# Reading a minibinder's interface with a pentapeptide repeat protein

The starting design is a 64-residue minibinder that lays its second and third helices, and the loop between them, across a patch of loops on its target, a pentapeptide repeat-containing protein from Gloeomargarita lithophora. All structures and binding outcomes here are computed, and none has been measured.

Target sequence: MAWWGRLLGLGLAVWLFCLAPAGAEDFNKRSLIGMNFAGQDLTDASFVKAVLRQTNFQGTDLRGVSFFGANLDQANLAGANLTGATLDTALMTHTNLTNAILTSAYAYLTNFSGADITGADFTDVGLRRDAQLLLCERARGVNPVTGVATRESLGCRS

Starting binder: MTAEEFIKKELRKYIGEDNPLFAKLYEMFLAEFSDNFEEDPDQTLSPDDMREIIKTKVLRALRQ

Computed backbone of the complex, before any changes:
């Protein structure tokens, strides 16, 4: 109780008037290598062009969050909810996407090379054909939350 | 052309400037594309790529 009263000092009052338009947590272009966000609700955050190598997002709520141009190499997104997230131009090399929900995510020119997509749900992602074909070579499993098979979510043949 | 001019021109193809989505999408795309328009950019996206990204997100936003 007492410590939030100090936040209402002159500096904080100026903050309250100036913070209106930005998302609650602006991590754009930040270096957050190896940070642990597991299990958090980050729906008010932005990671445009952030460096997120080896960052832990296991089980996080990332719905609608922008990772535009971010470096997620070797990041852990297992079980993360990326519904409607922006992954355009992101580097997702060797990223753990097991059981992640990517339904309706934007993945234009996203690099998934070496990513583990077992059980991931790509429903309505709208991938370019070259990206789809590469992902289908290793697509397997069923998402434990949505019940959708990864191969079906990608529209893979047979 | 500046990032601001490019983004506004593309957004106007789909929504009017008085639509609340215009300001929201404009700020988002400004954060995403501004580096592409610096005087000596480390080029990452072509204009056609940026148009495709804008089109996809605007059209989906209008369906919701």
């Amino acid at each position: 109780m007492a410590w939030w009263g100090r936040l209402l000092g002159l500096g904080l009052a100026v903050w309250l008037f100036c913070l209106a338009p930005a998302g609650a947590e602006d991590f754009n272009k930040r270096s957050l290598i190896g940070m642990n966000f597991a299990g958090q609700d980050l729906t008010d955050a932005s990671f445009v062009k952030a460096v997120l190598r080896q960052t832990n997002f296991q089980g996080t709520d990332l719905r609608g969050v922008s990772f535009f141009g971010a470096n997620l190499d070797q990041a852990n997104l297992a079980g993360a909810n990326l519904t409607g997230a922006t992954l355009d131009t992101a580097l997702m090399t060797h990223t753990n996407l097991t059981n992640a929900i990517l339904t309706s995510a934007y993945a234009y020119l996203t690099n998934f090379s070496g990513a583990d997509i077992t059980g991931a749900d790509f429903t309505d992602v709208g991938l370019r054909r070259d990206a789809q074909l590469l992902l289908c070579e290793r697509a397997r499993g069923v998402n434990p939350v949505t019940g959708v098979a990864t191969r079906e979510s990608l529209g893979c043949r047979s | 052309m500046t990032a601001e001019e490019f983004i506004k021109k593309e957004l106007r193809k789909y929504i009017g400037e008085d639509n609340p989505l215009f300001a929201k999408l404009y700020e988002m795309f400004l954060a995403e594309f501004s580096d592409n328009f610096e005087e000596d950019p480390d080029q990452t996206l072509s204009p056609d790529d940026m148009r495709e990204i804008i089109k996809t997100k605007v059209l989906r936003a209008l369906r919701q």

On binder helix 2, E32 and F33 rest against target F68, while D35 forms salt bridges with target K29 and K49. The binder's loop adds L45. Helix 3 runs along target Y108 and Y106, with binder K57 and R60 supplying hydrogen bonds.

Each step makes substitutions in the incumbent, the best binder so far.

## Helices 2 and 3 and the loop between them

Step 1. Binder E32 lies against target V48 and F68 and hydrogen-bonds to target S66 and K49, while I53 contacts target D88 and Y108. Would E32->S with I53->Y hurt how the binder sticks?

Result: Yes, it is predicted to hurt badly, and no reliable binding pose emerges. Serine may be too short, or tyrosine too bulky, but their effects cannot be separated.

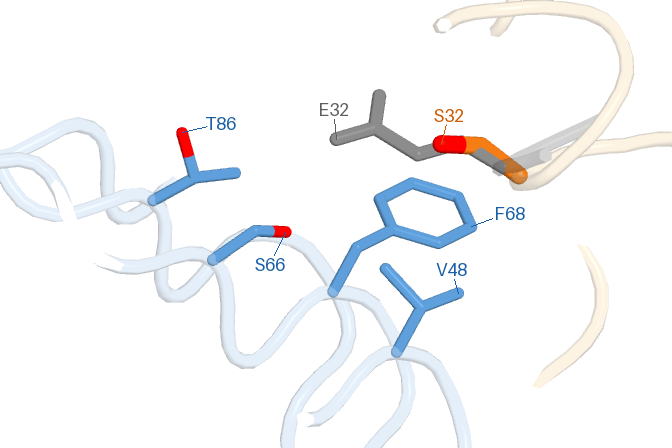
E32->S near target V48, S66 and F68, with the old side chain gray, the new one orange and target residues blue. Only one of the repeated predictions is pictured each time, with dashes for its possible hydrogen bonds; a bond that most other predictions lack is treated as absent in the text.

Step 2. Binder L45 nestles against target F68 and T89. True or false: L45->S, with I53->E beside target D88, would outperform the incumbent.

Result: False, it is expected to underperform severely, with no dependable placement. Both substitutions remove hydrophobic surface, and glutamate may also repel target D88.

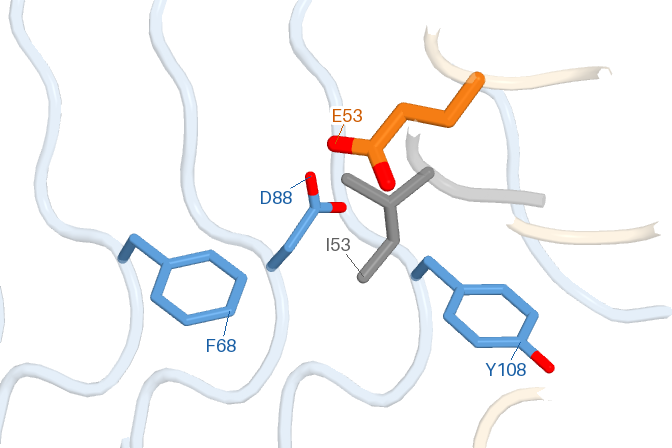
I53->E with target F68, D88 and Y108.

Step 3. Binder D49 leans on target Y108 and hydrogen-bonds to it. Would D49->W, with E32->L near target S66, disrupt binding?

Result: Yes, predicted binding is heavily disrupted and the pose becomes uncertain. Neither replacement can accept a side-chain hydrogen bond as a carboxylate does, which may outweigh any added hydrophobicity.

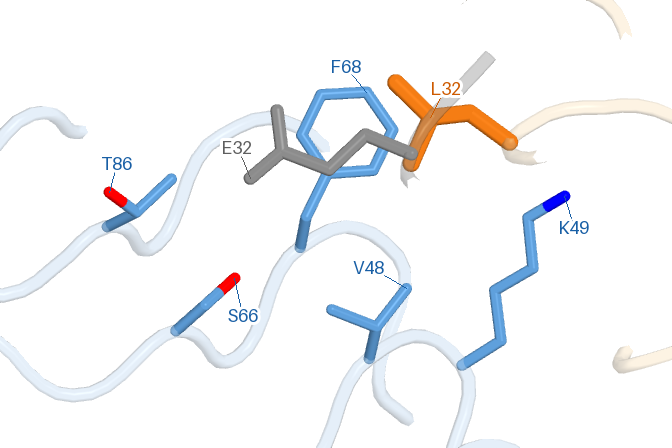
E32->L with target V48, K49, S66 and F68.

Step 4. Binder K57 hydrogen-bonds to target T86 and pairs with target D88, while R60 bonds to the backbone of target S104 and D124. Both touch target Y106. Predict the effect of K57->W with R60->M on complex formation.

Result: Complex formation is predicted to be strongly disfavoured, and no convincing arrangement is found. Removing both charged tips probably dismantles this polar network.

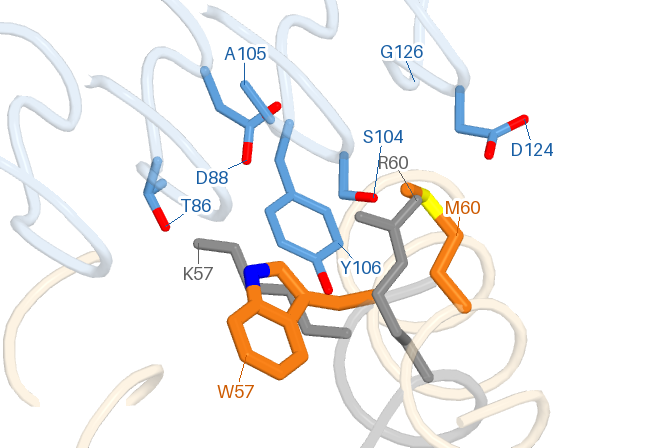
K57->W and R60->M with target T86, D88, S104, Y106 and D124.

Step 5. Binder N36 in helix 2 and P47 in helix 3 make no lasting target contact. Would N36->W with P47->L hurt the binder's grip?

Result: Yes, it is predicted to hurt. Neither new residue engages the target steadily either, so the contacts do not explain the loss.

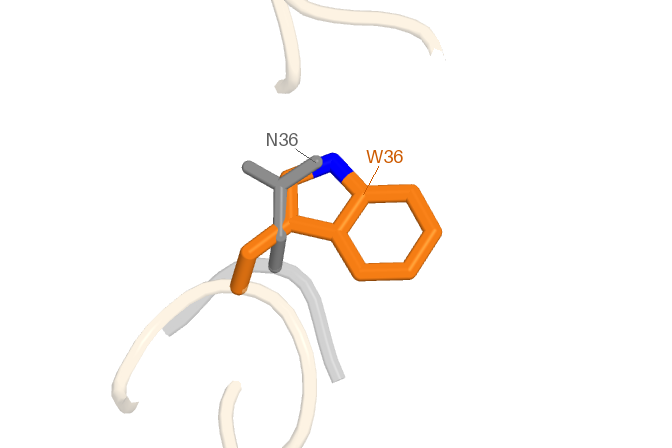
N36->W, with no target residue close enough to draw.

Step 6. Binder A31 grazes target N28 and V48. True or false: A31->D, with I53->K against target D88 and Y108, would beat the incumbent.

Result: False, its computed binding falls far behind, without a trustworthy pose. Lysine beside an aspartate looks attractive, but burying a charge may cost more than pairing repays. The change at position 31 could also be responsible.

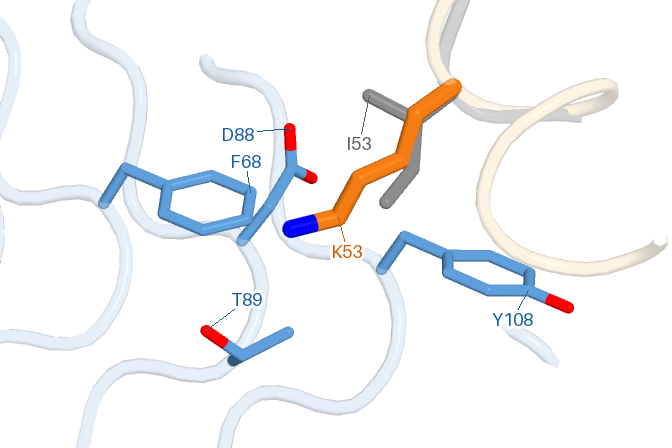
I53->K, laid onto the earlier design's pose, with target F68, D88 and Y108.

## Around target F68

Step 7. Binder E32 and L45 both touch the ring of target F68. Would E32->L with L45->K disrupt binding?

Result: Yes, severe disruption is predicted, and the binder cannot be placed with confidence. Leucine gives up a polar tip while lysine brings charge to a hydrophobic contact, and either could be costly.

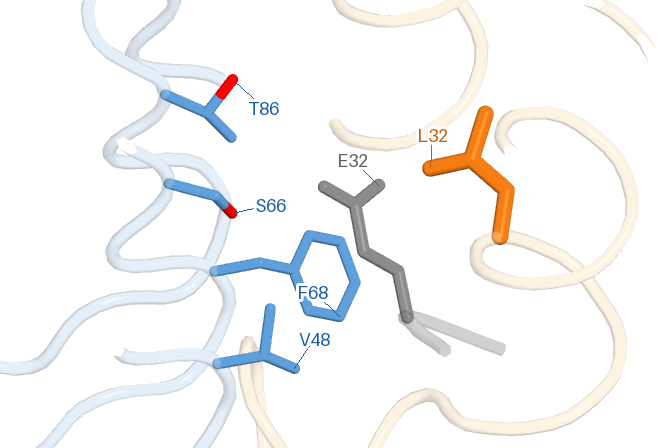
E32->L, overlaid on the earlier design's pose, with target V48, S66 and F68.

Step 8. E32->A trims the side chain that reaches target S66 and F68, and I53->F enlarges one that meets target Y108. What do you predict for complex formation?

Result: It is predicted to be greatly disfavoured, with no settled pose. Alanine presumably loses glutamate's contacts, and a rigid ring may fit poorly at position 53.

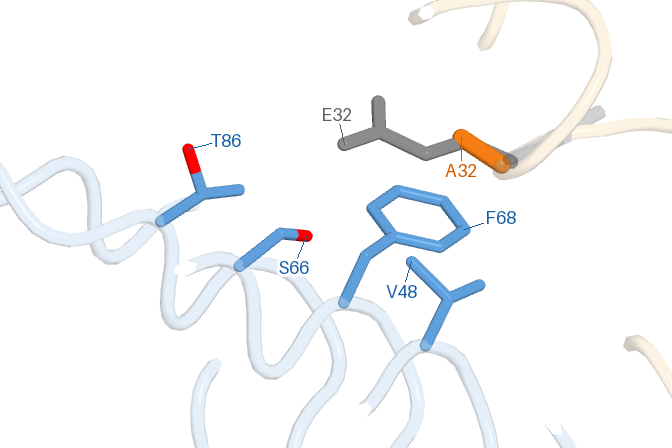
E32->A with target V48, S66 and F68.

Step 9. Binder F33 sits against target F68 alongside E32. Would E32->D with F33->Q hurt how the binder holds on?

Result: Yes, it should hurt a great deal, and the binding geometry is left in doubt. Aspartate keeps the charge but shortens the reach, while glutamine removes an aromatic partner. Either may leave target F68 poorly covered.

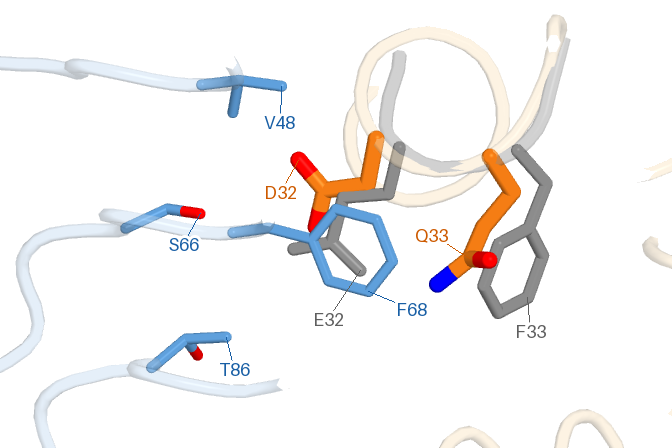
E32->D and F33->Q with target V48, S66 and F68.

Step 10. Binder E52 rests on target Y108, and L45 on target F68 and T89. True or false: L45->I with E52->A would outperform the incumbent.

Result: False, it is predicted to underperform. Both replacements keep the same partners, so the cause is unclear. Isoleucine's different branching or alanine's smaller surface might loosen the fit.

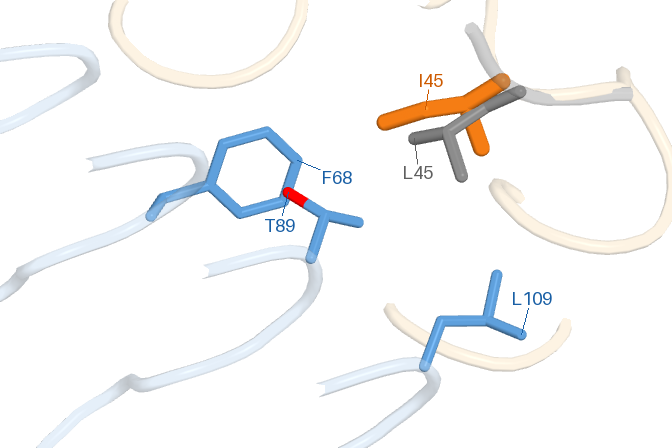
L45->I with target F68, T89 and L109.

## Target Y106, Y108 and the neighbouring loops

Step 11. A31->D alters the light contact with target N28 and V48, and K57->T replaces the partner of target T86, D88 and Y106. Would they disrupt binding?

Result: Yes, modelled binding suffers greatly. D31 only brushes target V48, and T57 loses the hydrogen bond and salt bridge, scarcely reaching target Y106. Binder T56 also comes off target Y106, and R60 no longer lies against target S104, suggesting that this end of helix 3 loosens.

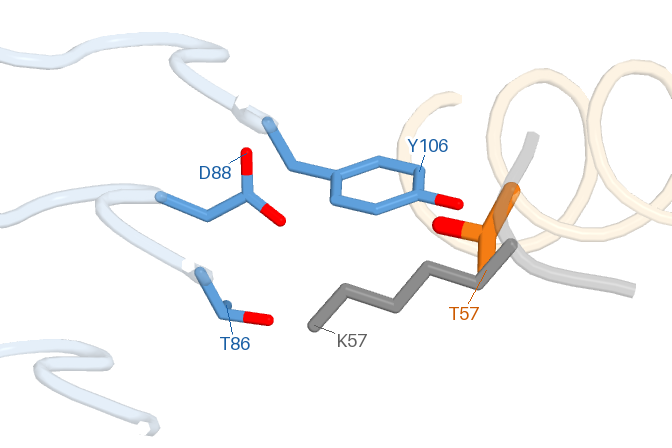
K57->T with target T86, D88 and Y106.

Step 12. Binder E52 contacts target Y108, while A61 has no regular partner. Predict the effect of E52->H with A61->Q on complex formation.

Result: Complex formation is predicted to be favoured, and both substitutions enter the incumbent. H52 stays against target Y108, Q61 brushes target Y106, and binder D35 gains close contact with target K49. Histidine's ring may suit the tyrosine better than a carboxylate does, though neither substitution can be credited alone.

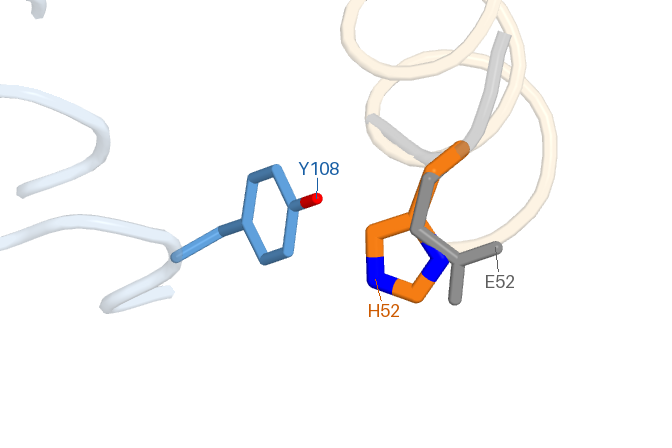
E52->H with target Y108.

Step 13. Binder D49 hydrogen-bonds to target Y108, and R60 to the backbone of target S104 and D124. Would D49->Y with R60->D hurt binding?

Result: Yes, a large loss is predicted, leaving no credible pose. Aspartate cannot donate hydrogen bonds to backbone carbonyls as arginine can, and tyrosine may crowd position 49.

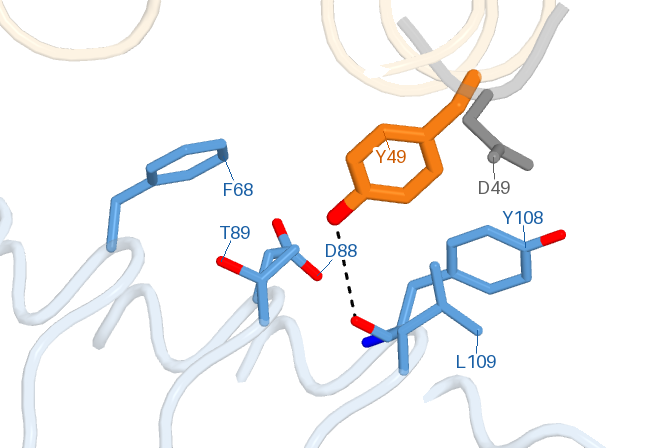
D49->Y with target T89, Y108 and L109.

Step 14. E32->R reverses a charge beside target K49 and F68, and I53->L reshapes the contact with target D88 and Y108. True or false: this variant would surpass the incumbent.

Result: False, it is expected to do far worse, and its placement is unreliable. Arginine may be repelled by target K49, so this says little about leucine alone.

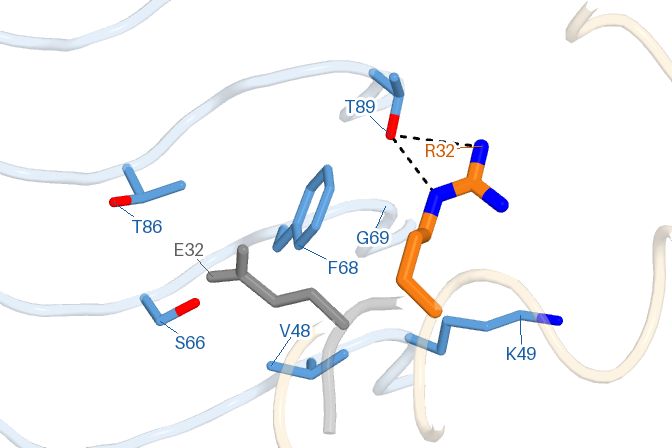
E32->R with target V48, K49, S66 and F68.

Step 15. Binder A31 skims target N28, V48 and K49, while L45 lies against target F68 and T89. Would A31->Y with L45->N disrupt binding?

Result: Yes, predicted binding drops sharply. Despite its size, Y31 only skims the same residues, and N45 hardly reaches target F68 and T89. Binder D49 gains contact with target L109, but the weakened hydrophobic packing in the loop plausibly matters more.

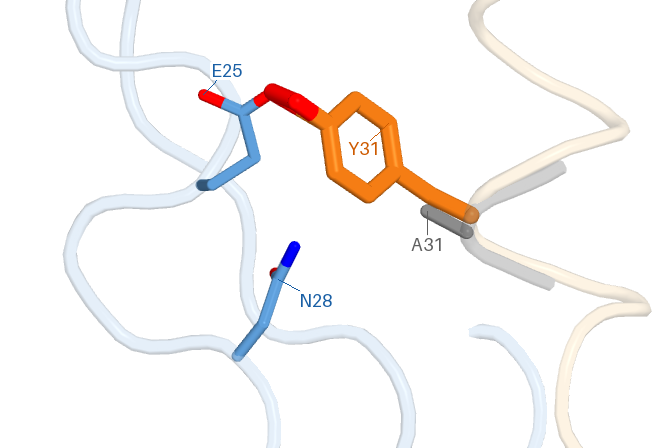
A31->Y with target E25 and N28.

## The centre and edges of the patch

Step 16. Binder M28 has no consistent target contact, and I53 meets target D88 and Y108. What do you predict for complex formation with M28->Q and I53->M?

Result: It is predicted to be favoured, and both substitutions are carried forward. M53 keeps isoleucine's partners and also reaches target F68, while Q28 grazes target S66 and T86. Binder R60 gains a hydrogen bond to the backbone of target A105. In exchange, target K49 loses its backbone hydrogen bond with E32 and its packing with D35, and binder L45 leaves target T89. Flexible, unbranched methionine may bridge the two aromatic rings well, although Q28 could contribute.

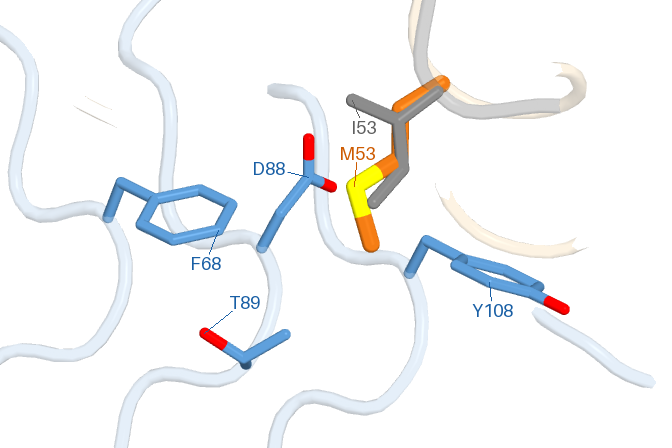
I53->M with target F68, D88 and Y108.

Step 17. In the incumbent, loop residue Q43 hydrogen-bonds to target T89, and T56 rests on target Y106. Would Q43->E with T56->V hurt binding?

Result: No, little effect is predicted, and the incumbent stays. E43 loses steady contact, while V56 keeps its place on target Y106. The hydrogen bond may be worth little, or valine may offset its loss.

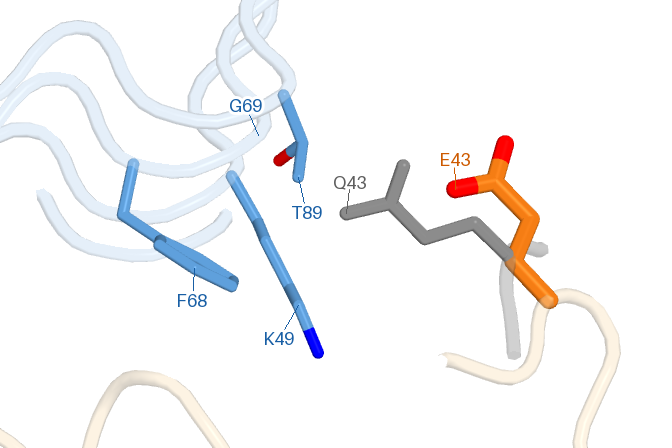
Q43->E with target K49, F68, G69 and T89.

Step 18. Binder D35 pairs with target K29 and K49, and R60 bonds to the backbone of target S104, A105 and D124. True or false: D35->E with R60->K would outperform the incumbent.

Result: False, the two are predicted roughly to tie, so neither substitution is kept. E35 pairs with and lies against target K49 but loses target K29. K60 retains arginine's contacts except the bond to target A105. Conserving both charges probably preserves most of what matters.

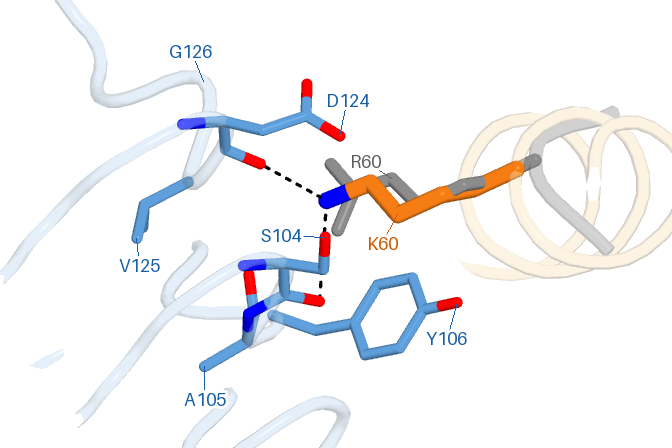
R60->K with target S104, A105, Y106 and D124.

## The whole interface

The best design overall carries M28->Q, E52->H, I53->M and A61->Q. It is predicted to bind better than the starting design, and its interface is modelled with confidence.

Final binder: MTAEEFIKKELRKYIGEDNPLFAKLYEQFLAEFSDNFEEDPDQTLSPDDMRHMIKTKVLRQLRQ

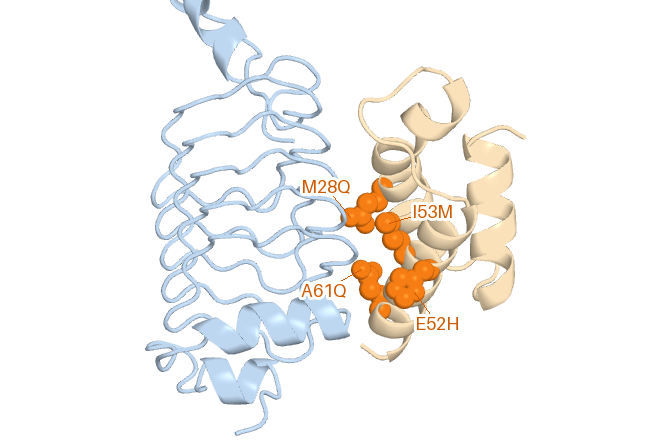
The final complex, with the target pale blue, the binder pale orange and side chains that differ from the start as orange spheres.

Because substitutions always come in pairs, preferences at single positions are inferences. The predictions favour covering target F68, Y106 and Y108. On the binder, that means aromatic F33, hydrophobic L45 and flexible M53 around target F68, with H52 beside target Y108 and a small branched residue, threonine or perhaps valine, at position 56. Binder Q28 and Q61 accompany the gains but make only light contact.

Around that centre, the predictions favour glutamate at binder position 32 for target S66, an acid at 35 for target K49, and aspartate at 49 for target Y108. Positions 57 and 60 suit long, positive side chains that lie along target Y106 and donate hydrogen bonds.

The predictions argue against polar residues at binder position 45, charges or aromatic rings at 53, bulky rings at 49, and aspartate or tyrosine at 31. They also favour keeping E32 and the positive charges at 57 and 60, since every variant that gives up one of them is predicted to bind far worse.